Engineer: The target is a FlgD/Vpr Ig-like domain-containing protein from Bacteria division TA06: MGIVGVGDKGEEGGFALGEPPRLLAPNRPNPFPDATTIQYVVPGRSSGRVPVRLMIYNILGQRVRTLVDRELTPGAYTVTWDGRDSAGIQAGSGIYFCRLEAGEASDVRKLVRMRGTSSR

The starting design is a 67-residue minibinder: DEKELRKEIKKIFKKYAKKGGILNFKDLEKFFKENPEYSPHFELFKEDNSDDGFTFEEFFLLLMQLQ

Predicted starting complex, target first:
């Protein structure tokens, strides 16, 4: 077993060749009816603090929710979005975007909320 | 009703989704270029470099949000 991420030759779990790791992992579950967990990385090699914001936007560019707005040390973190906007009201089914800003780095991922496209 | 709408949107999805039932971001750009009445004006849409693309259900949701 090699180091994670060192090859792509059908071996499990390794790094993909060529692409650097994304700061945002795919959220889980996705799609989600109620809540989803977002894993993210704050880059750096020191214990220095980095300003971090993690925000949810709708497709119109309106900010729906701020999940993280604080300084964090470099590392891996987890946060959950309960599907509510900043006023505590359930956001509807739809496509959303999670934007991470960590120091000068940023990343964006699509989130898919599916509350009631069927007879719920 | 929704079943009829799904049929129409499925036809559109199949027209643009070139890779195995997934509408990638380039396919979606082509759709919006050819159907500007649906185009969102949101720059974050362009920043997502994900390989995930959109399944039919995700495309359906996207179009419903743009209504």
């Amino acid at each position: 077993m090699g180091i994670v991420g060192v090859g792509d030759k059908g071996e499990e779990g390794g790094f993909a060749l060529g692409e650097p790791p994304r700061l945002l992992a795919p959220n889980r579950p996705n799609p989600f009816p109620d809540a989803t967990t977002i894993q993210y990385v704050v880059p750096g090699r020191s214990s220095g603090r980095v300003p971090v914001r993690l925000m949810i936007y709708n497709i119109l560019g309106q900010r729906v929710r701020t999940l993280v707005d604080r300084e964090l040390t470099p590392g891996a973190y987890t946060v959950t979005w309960d599907g509510r906007d900043s006023a505590g009201i359930q956001a509807g089914s739809g496509i959303y975007f999670c934007r991470l800003e960590a120091g000068e780095a940023s990343d964006v991922r699509k989130l898919v909320r599916m509350r009631g496209t069927s007879s719920r | 009703d929704e079943k009829e709408l799904r049929k129409e949107i499925k036809k559109i999805f199949k027209k643009y989704a070139k890779k195995g039932g997934i509408l990638n971001f380039k396919d979606l750009e082509k759709f919006f270029k050819e159907n500007p009445e649906y185009s969102p004006h949101f720059e974050l849409f362009k920043e997502d470099n994900s390989d995930d693309g959109f399944t039919f259900e995700e495309f359906f949701l996207l179009l419903m949000q743009l209504q």

How does it sit?

Analyst: All structures and binding outcomes here are computed predictions, not laboratory measurements. Two binder helices lie against the target's strands and adjoining loops. Helix 3 meets target Tyr57, Phe97, Arg99 and Val108 through Lys110. Helix 4 covers target Ile59, Ser93 through Ile95, Lys110, Val112 and Met114. The loop between the helices also reaches target Ile95 and Lys110.

Engineer: Call the best design so far the template, and compare each mutant with it. What does the binder substitution Gln65→Ala do in helix 4?

Analyst: Predicted binding is weaker. Glutamine rests against target Ile59, Gly94 and Ile95 and hydrogen-bonds to the Ile95 backbone. Alanine's methyl cannot make that bond, which may explain the loss, though the mutant cannot be placed reliably.

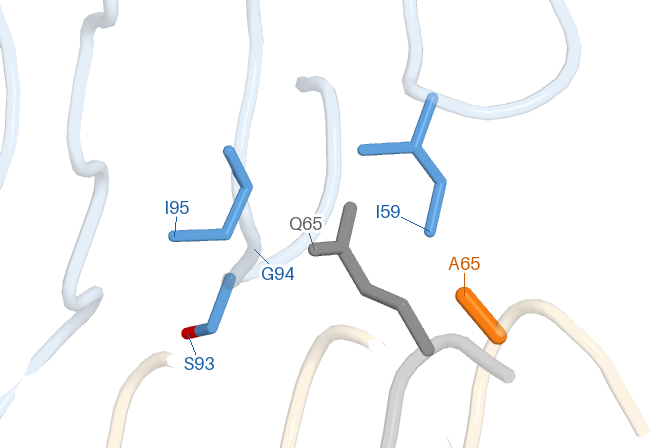
Gln65→Ala, with the old side chain gray, the new one orange, and target Ile59, Ser93, Gly94 and Ile95 blue. The close-ups each come from a single predicted structure, whose polar contacts are dashed; the discussion ignores those that don't recur across predictions.

Engineer: And Leu62→Lys, in the same helix?

Analyst: This mutant is expected to be a far weaker binder. Leucine touches target Ile59 and Ile95. The pose with lysine is uncertain, but burying a charge against those hydrophobic side chains is probably costly.

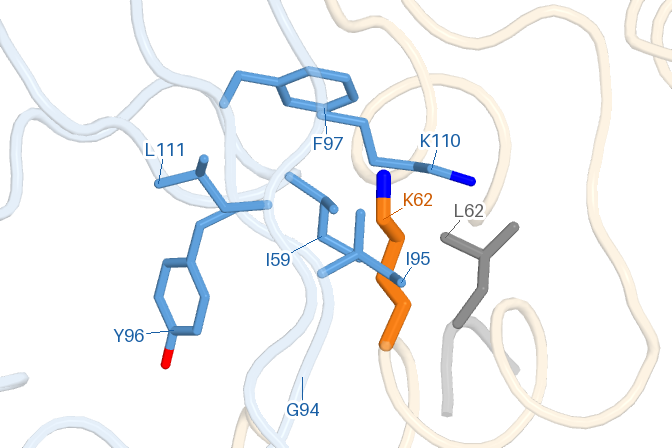
Leu62→Lys laid onto the template's pose, with target residues including Ile59, Ile95 and Phe97.

Engineer: What about Phe45→Ile in helix 3?

Analyst: Predicted binding is essentially unchanged. Either side chain meets target Phe97, suggesting that an aromatic ring is not essential here. The template keeps phenylalanine.

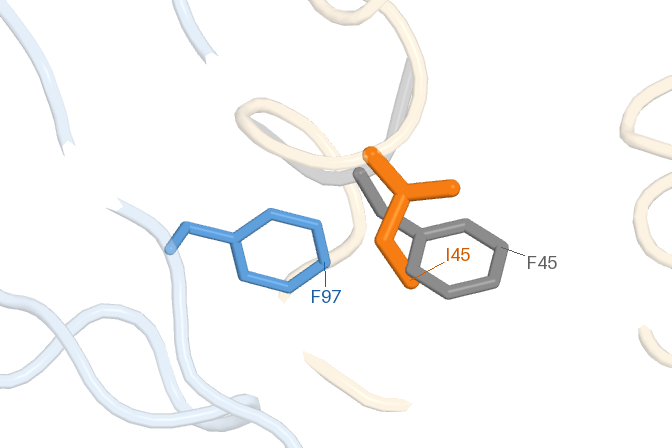
Phe45→Ile beside target Phe97.

Engineer: How does Asp48→Ala fare, further along helix 3?

Analyst: Predicted binding is much stronger. Aspartate lies against target Arg109 and hydrogen-bonds to the Lys110 backbone, whereas alanine nestles against target Phe97 and Val108. Binder His41 also gains a backbone-to-backbone hydrogen bond with target Ile59. A small, uncharged group may let the helix settle onto this hydrophobic patch. This mutant becomes the template.

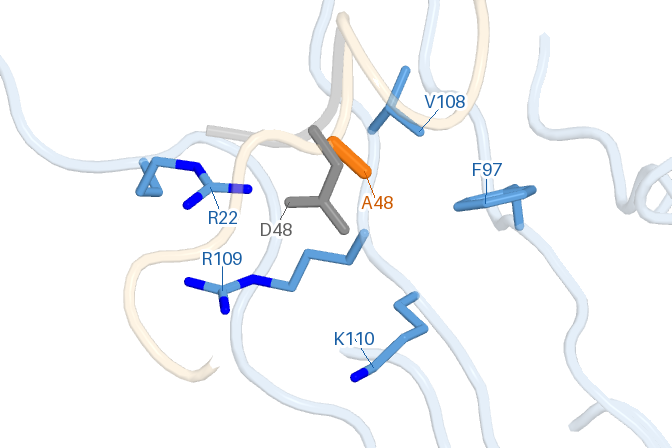
Asp48→Ala with target residues including Phe97, Val108, Arg109 and Lys110.

Engineer: With Ala48 in place, what does Leu44→Phe do in helix 3?

Analyst: It gives much weaker predicted binding. Leucine sits against target Tyr57 and Phe97. Phenylalanine keeps both and adds target Gly61, but binder Ala48 parts from target Val108. The larger ring may prop the helix away.

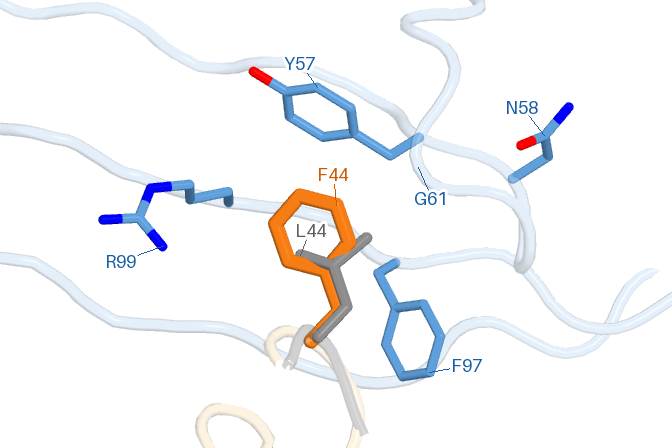
Leu44→Phe with target residues including Tyr57, Gly61 and Phe97.

Engineer: And Glu43→Arg, next door?

Analyst: The mutant is expected to be a weaker binder. Neither side chain makes lasting contact with the target, so the contacts do not explain this.

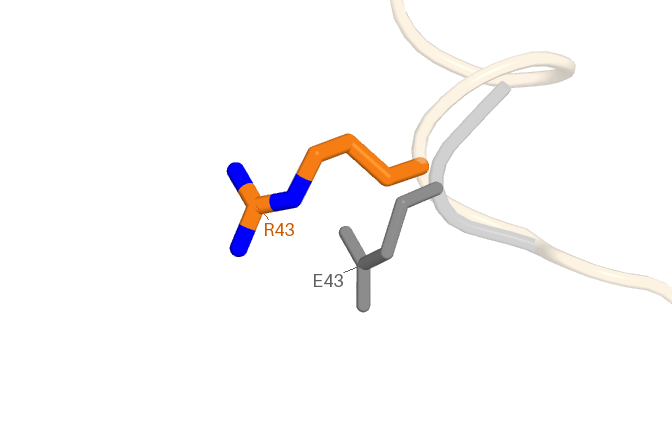
Glu43→Arg, with no target residue near enough to show.

Engineer: What happens with Leu66→Met in helix 4?

Analyst: Predicted binding weakens. Both residues touch target Ile59, leaving the cause unclear, though branched leucine might fit more snugly than flexible methionine.

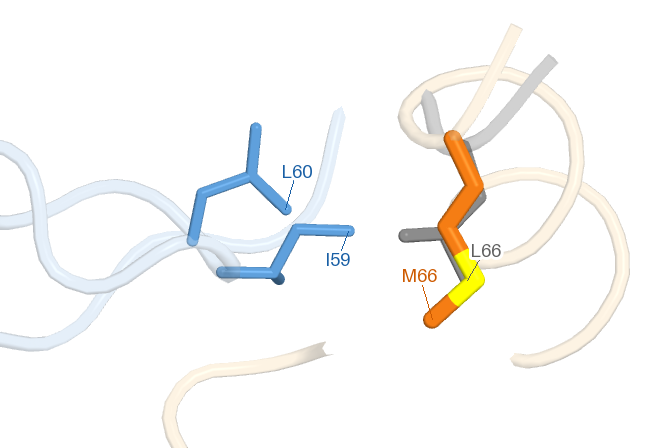
Leu66→Met beside target Ile59 and Leu60.

Engineer: Back in helix 3, what about Ala48→Glu?

Analyst: A far weaker binder is expected. Alanine's contacts with target Phe97 and Val108 vanish, and glutamate finds no stable partner. Binder Glu47 also loses its salt bridge to target Arg99 and its contact with Val108. Like aspartate, this acid seems poorly suited to the hydrophobic patch.

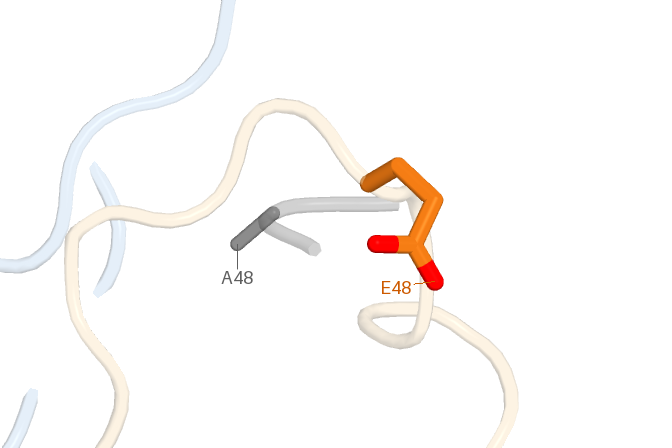
Ala48→Glu, with the old binder laid onto the new pose and no target residue near enough to show.

Engineer: And Ala48→Leu?

Analyst: Predicted binding is much weaker here too. Leucine reaches target Phe97 but not Val108, and binder His41 loses its hydrogen bond to target Ile59 and its contacts with Leu60 and Gly61. Being nonpolar is apparently not enough: position 48 seems to need a small side chain as well.

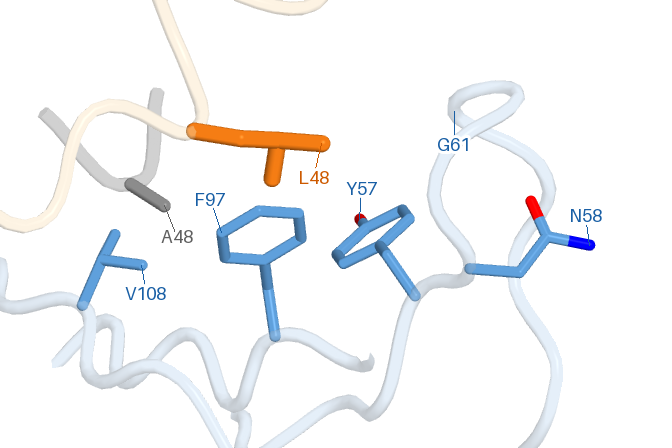
Ala48→Leu, with the old binder laid onto the new pose, near target Tyr57, Phe97 and Val108.

Engineer: What does Glu47→Arg do, also in helix 3?

Analyst: It sharply weakens predicted binding. Contact with target Val108 survives, but the salt bridge to target Arg99 gives way to a positive charge beside that arginine. Trading attraction for repulsion is the likely cause.

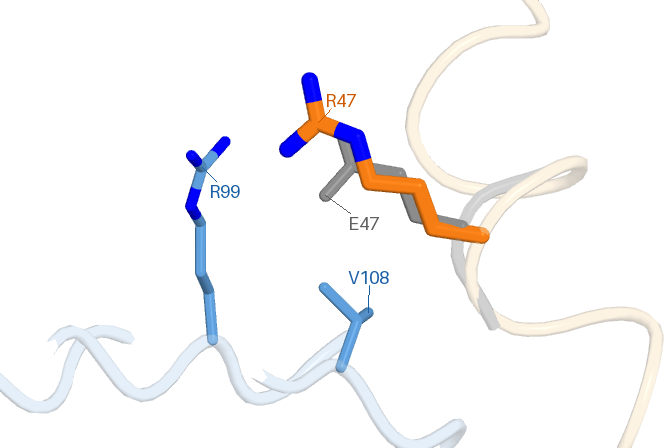
Glu47→Arg beside target Arg99 and Val108.

Engineer: How about Phe45→His?

Analyst: That mutant is expected to be a much weaker binder. In this template, phenylalanine touches target Ile59 as well as Phe97, while histidine keeps only Phe97. Since isoleucine is tolerated in the starting design, hydrophobic character probably matters more than having a ring.

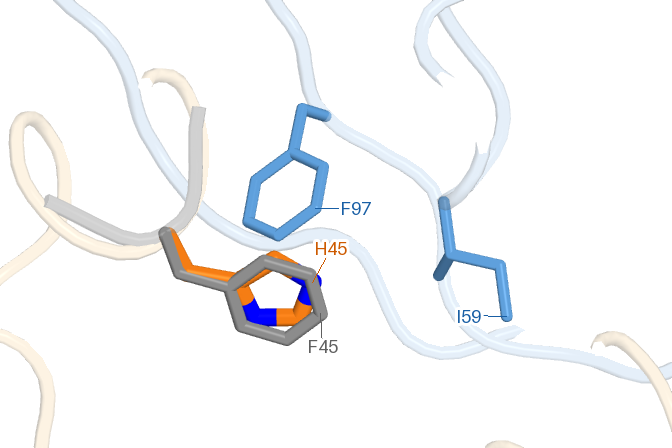
Phe45→His beside target Ile59 and Phe97.

Engineer: What comes of Leu44→Met?

Analyst: Predicted binding is far weaker. Methionine keeps leucine's partners, target Tyr57 and Phe97, and adds Arg99 and Val108. Binder Phe42 also picks up target Tyr57, Gly61 and Phe97. However, binder His41 loses its hydrogen bond and packing along target Ile59 through Gly61. The added contacts may reflect a shifted helix that fits less well.

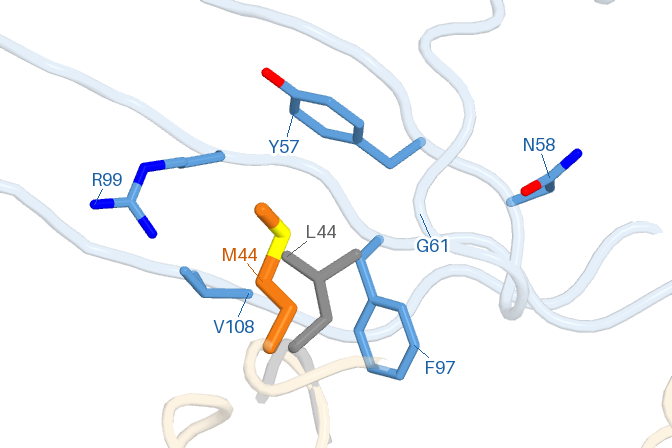
Leu44→Met with target residues including Tyr57, Phe97, Arg99 and Val108.

Engineer: And Leu44→Asp?

Analyst: Again, a much weaker binder is expected. Aspartate gives up target Tyr57 and Phe97 and only grazes Arg99. Binder Phe42 gains target Phe97, and binder Phe45 trades target Ile59 for Tyr57 and Gly61. Binder His41 leaves target Gly61, and binder Glu47 loses its salt bridge. A short, charged group probably cannot replace leucine against the aromatic rings.

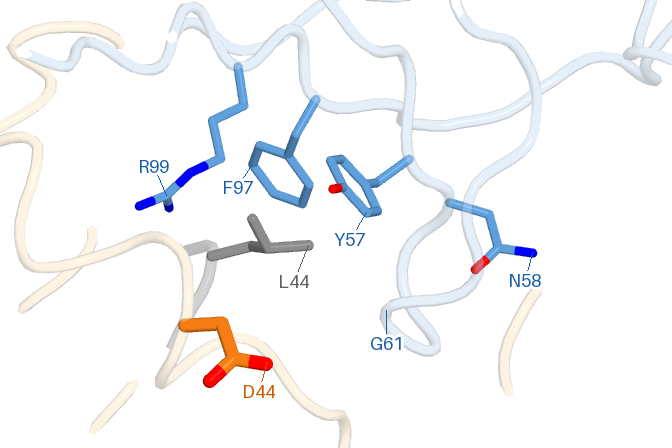
Leu44→Asp with target residues including Tyr57, Phe97 and Arg99.

Engineer: In helix 4, what does Gln65→Leu do?

Analyst: Predicted binding falls steeply, and no dependable pose emerges. Leucine is close to glutamine in size, but its side chain cannot hydrogen-bond to the target's Ile95 backbone. That suggests bulk alone is insufficient.

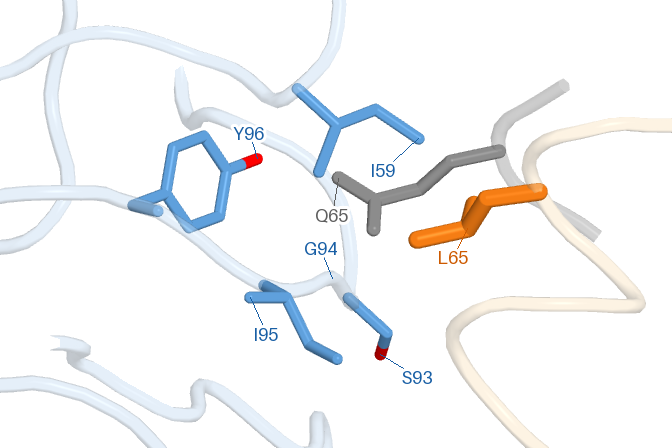
Gln65→Leu with target residues including Ile59, Gly94 and Ile95.

Engineer: What about Phe25→Leu in helix 2?

Analyst: This mutant is expected to be a stronger binder, and it becomes the template, retaining Ala48. Neither residue touches the target consistently, so the contacts offer no explanation. An effect on the binder's own fold is possible.

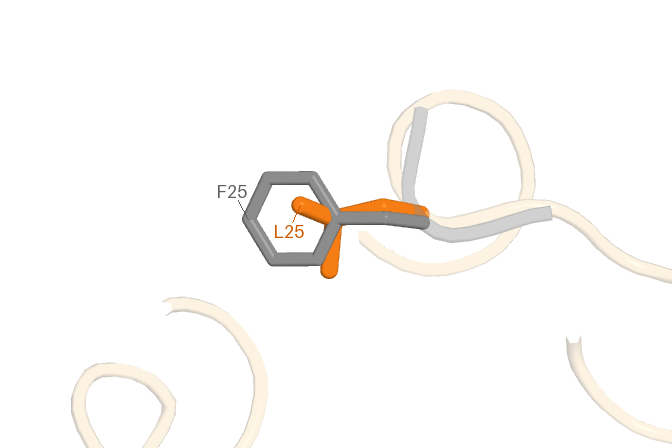
Phe25→Leu, with no target residue near enough to show.

Engineer: And Gln65→Val on that template?

Analyst: Predicted binding is much weaker. Glutamine's fit against target Ile59, Gly94 and Ile95 gives way to an uncertain placement. Valine lacks the hydrogen-bonding amide, as do alanine and leucine, and its branching near the backbone may also disfavor the helix.

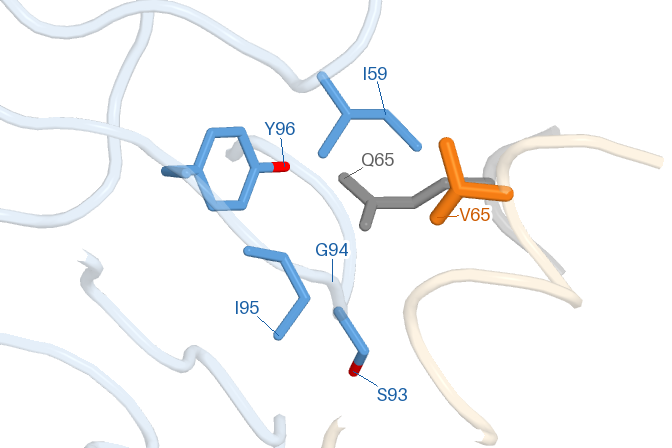
Gln65→Val with target residues including Ile59, Gly94 and Ile95.

Engineer: Which design is best overall?

Analyst: The one carrying Asp48→Ala and Phe25→Leu, which has a confidently modelled interface and is expected to be a far stronger binder than the start: DEKELRKEIKKIFKKYAKKGGILNLKDLEKFFKENPEYSPHFELFKEANSDDGFTFEEFFLLLMQLQ

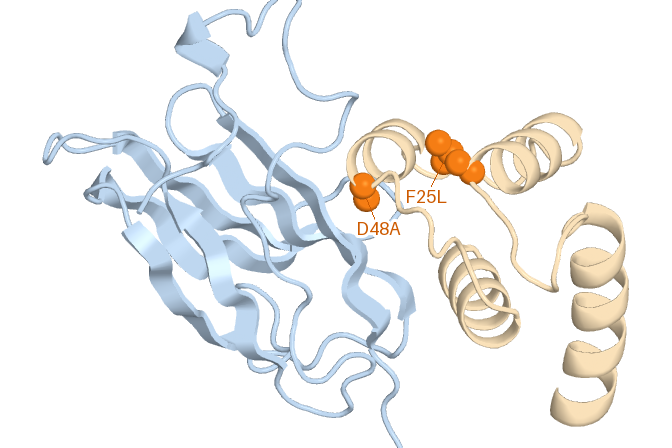
The final complex, with the target pale blue, the binder pale orange, and the side chains from Phe25→Leu and Asp48→Ala as orange spheres.

Engineer: What does this target want from a binder?

Analyst: The predictions favor closely fitted hydrophobic side chains in helix 3 around target Tyr57, Phe97 and Val108: leucine at 44, phenylalanine or perhaps isoleucine at 45, and a small alanine at 48. In helix 4, they favor leucines at 62 and 66 against target Ile59. Away from the interface, they prefer binder Leu25 and Glu43, for unclear reasons.

Polar contacts appear to hold this packing in place. Binder Gln65 bonds to the target's Ile95 backbone, binder Glu47 pairs with target Arg99, and the backbone of binder His41 bonds to that of target Ile59. Binder Gly53, Phe54 and Glu58 engage target Lys110, and binder Leu61 meets target Met114, though no substitution tests these.

The predictions argue against charge at binder positions 44, 48 or 62, extra bulk at 48, phenylalanine or methionine at 44, histidine at 45, a positive charge at 47, methionine at 66, and losing the amide at 65.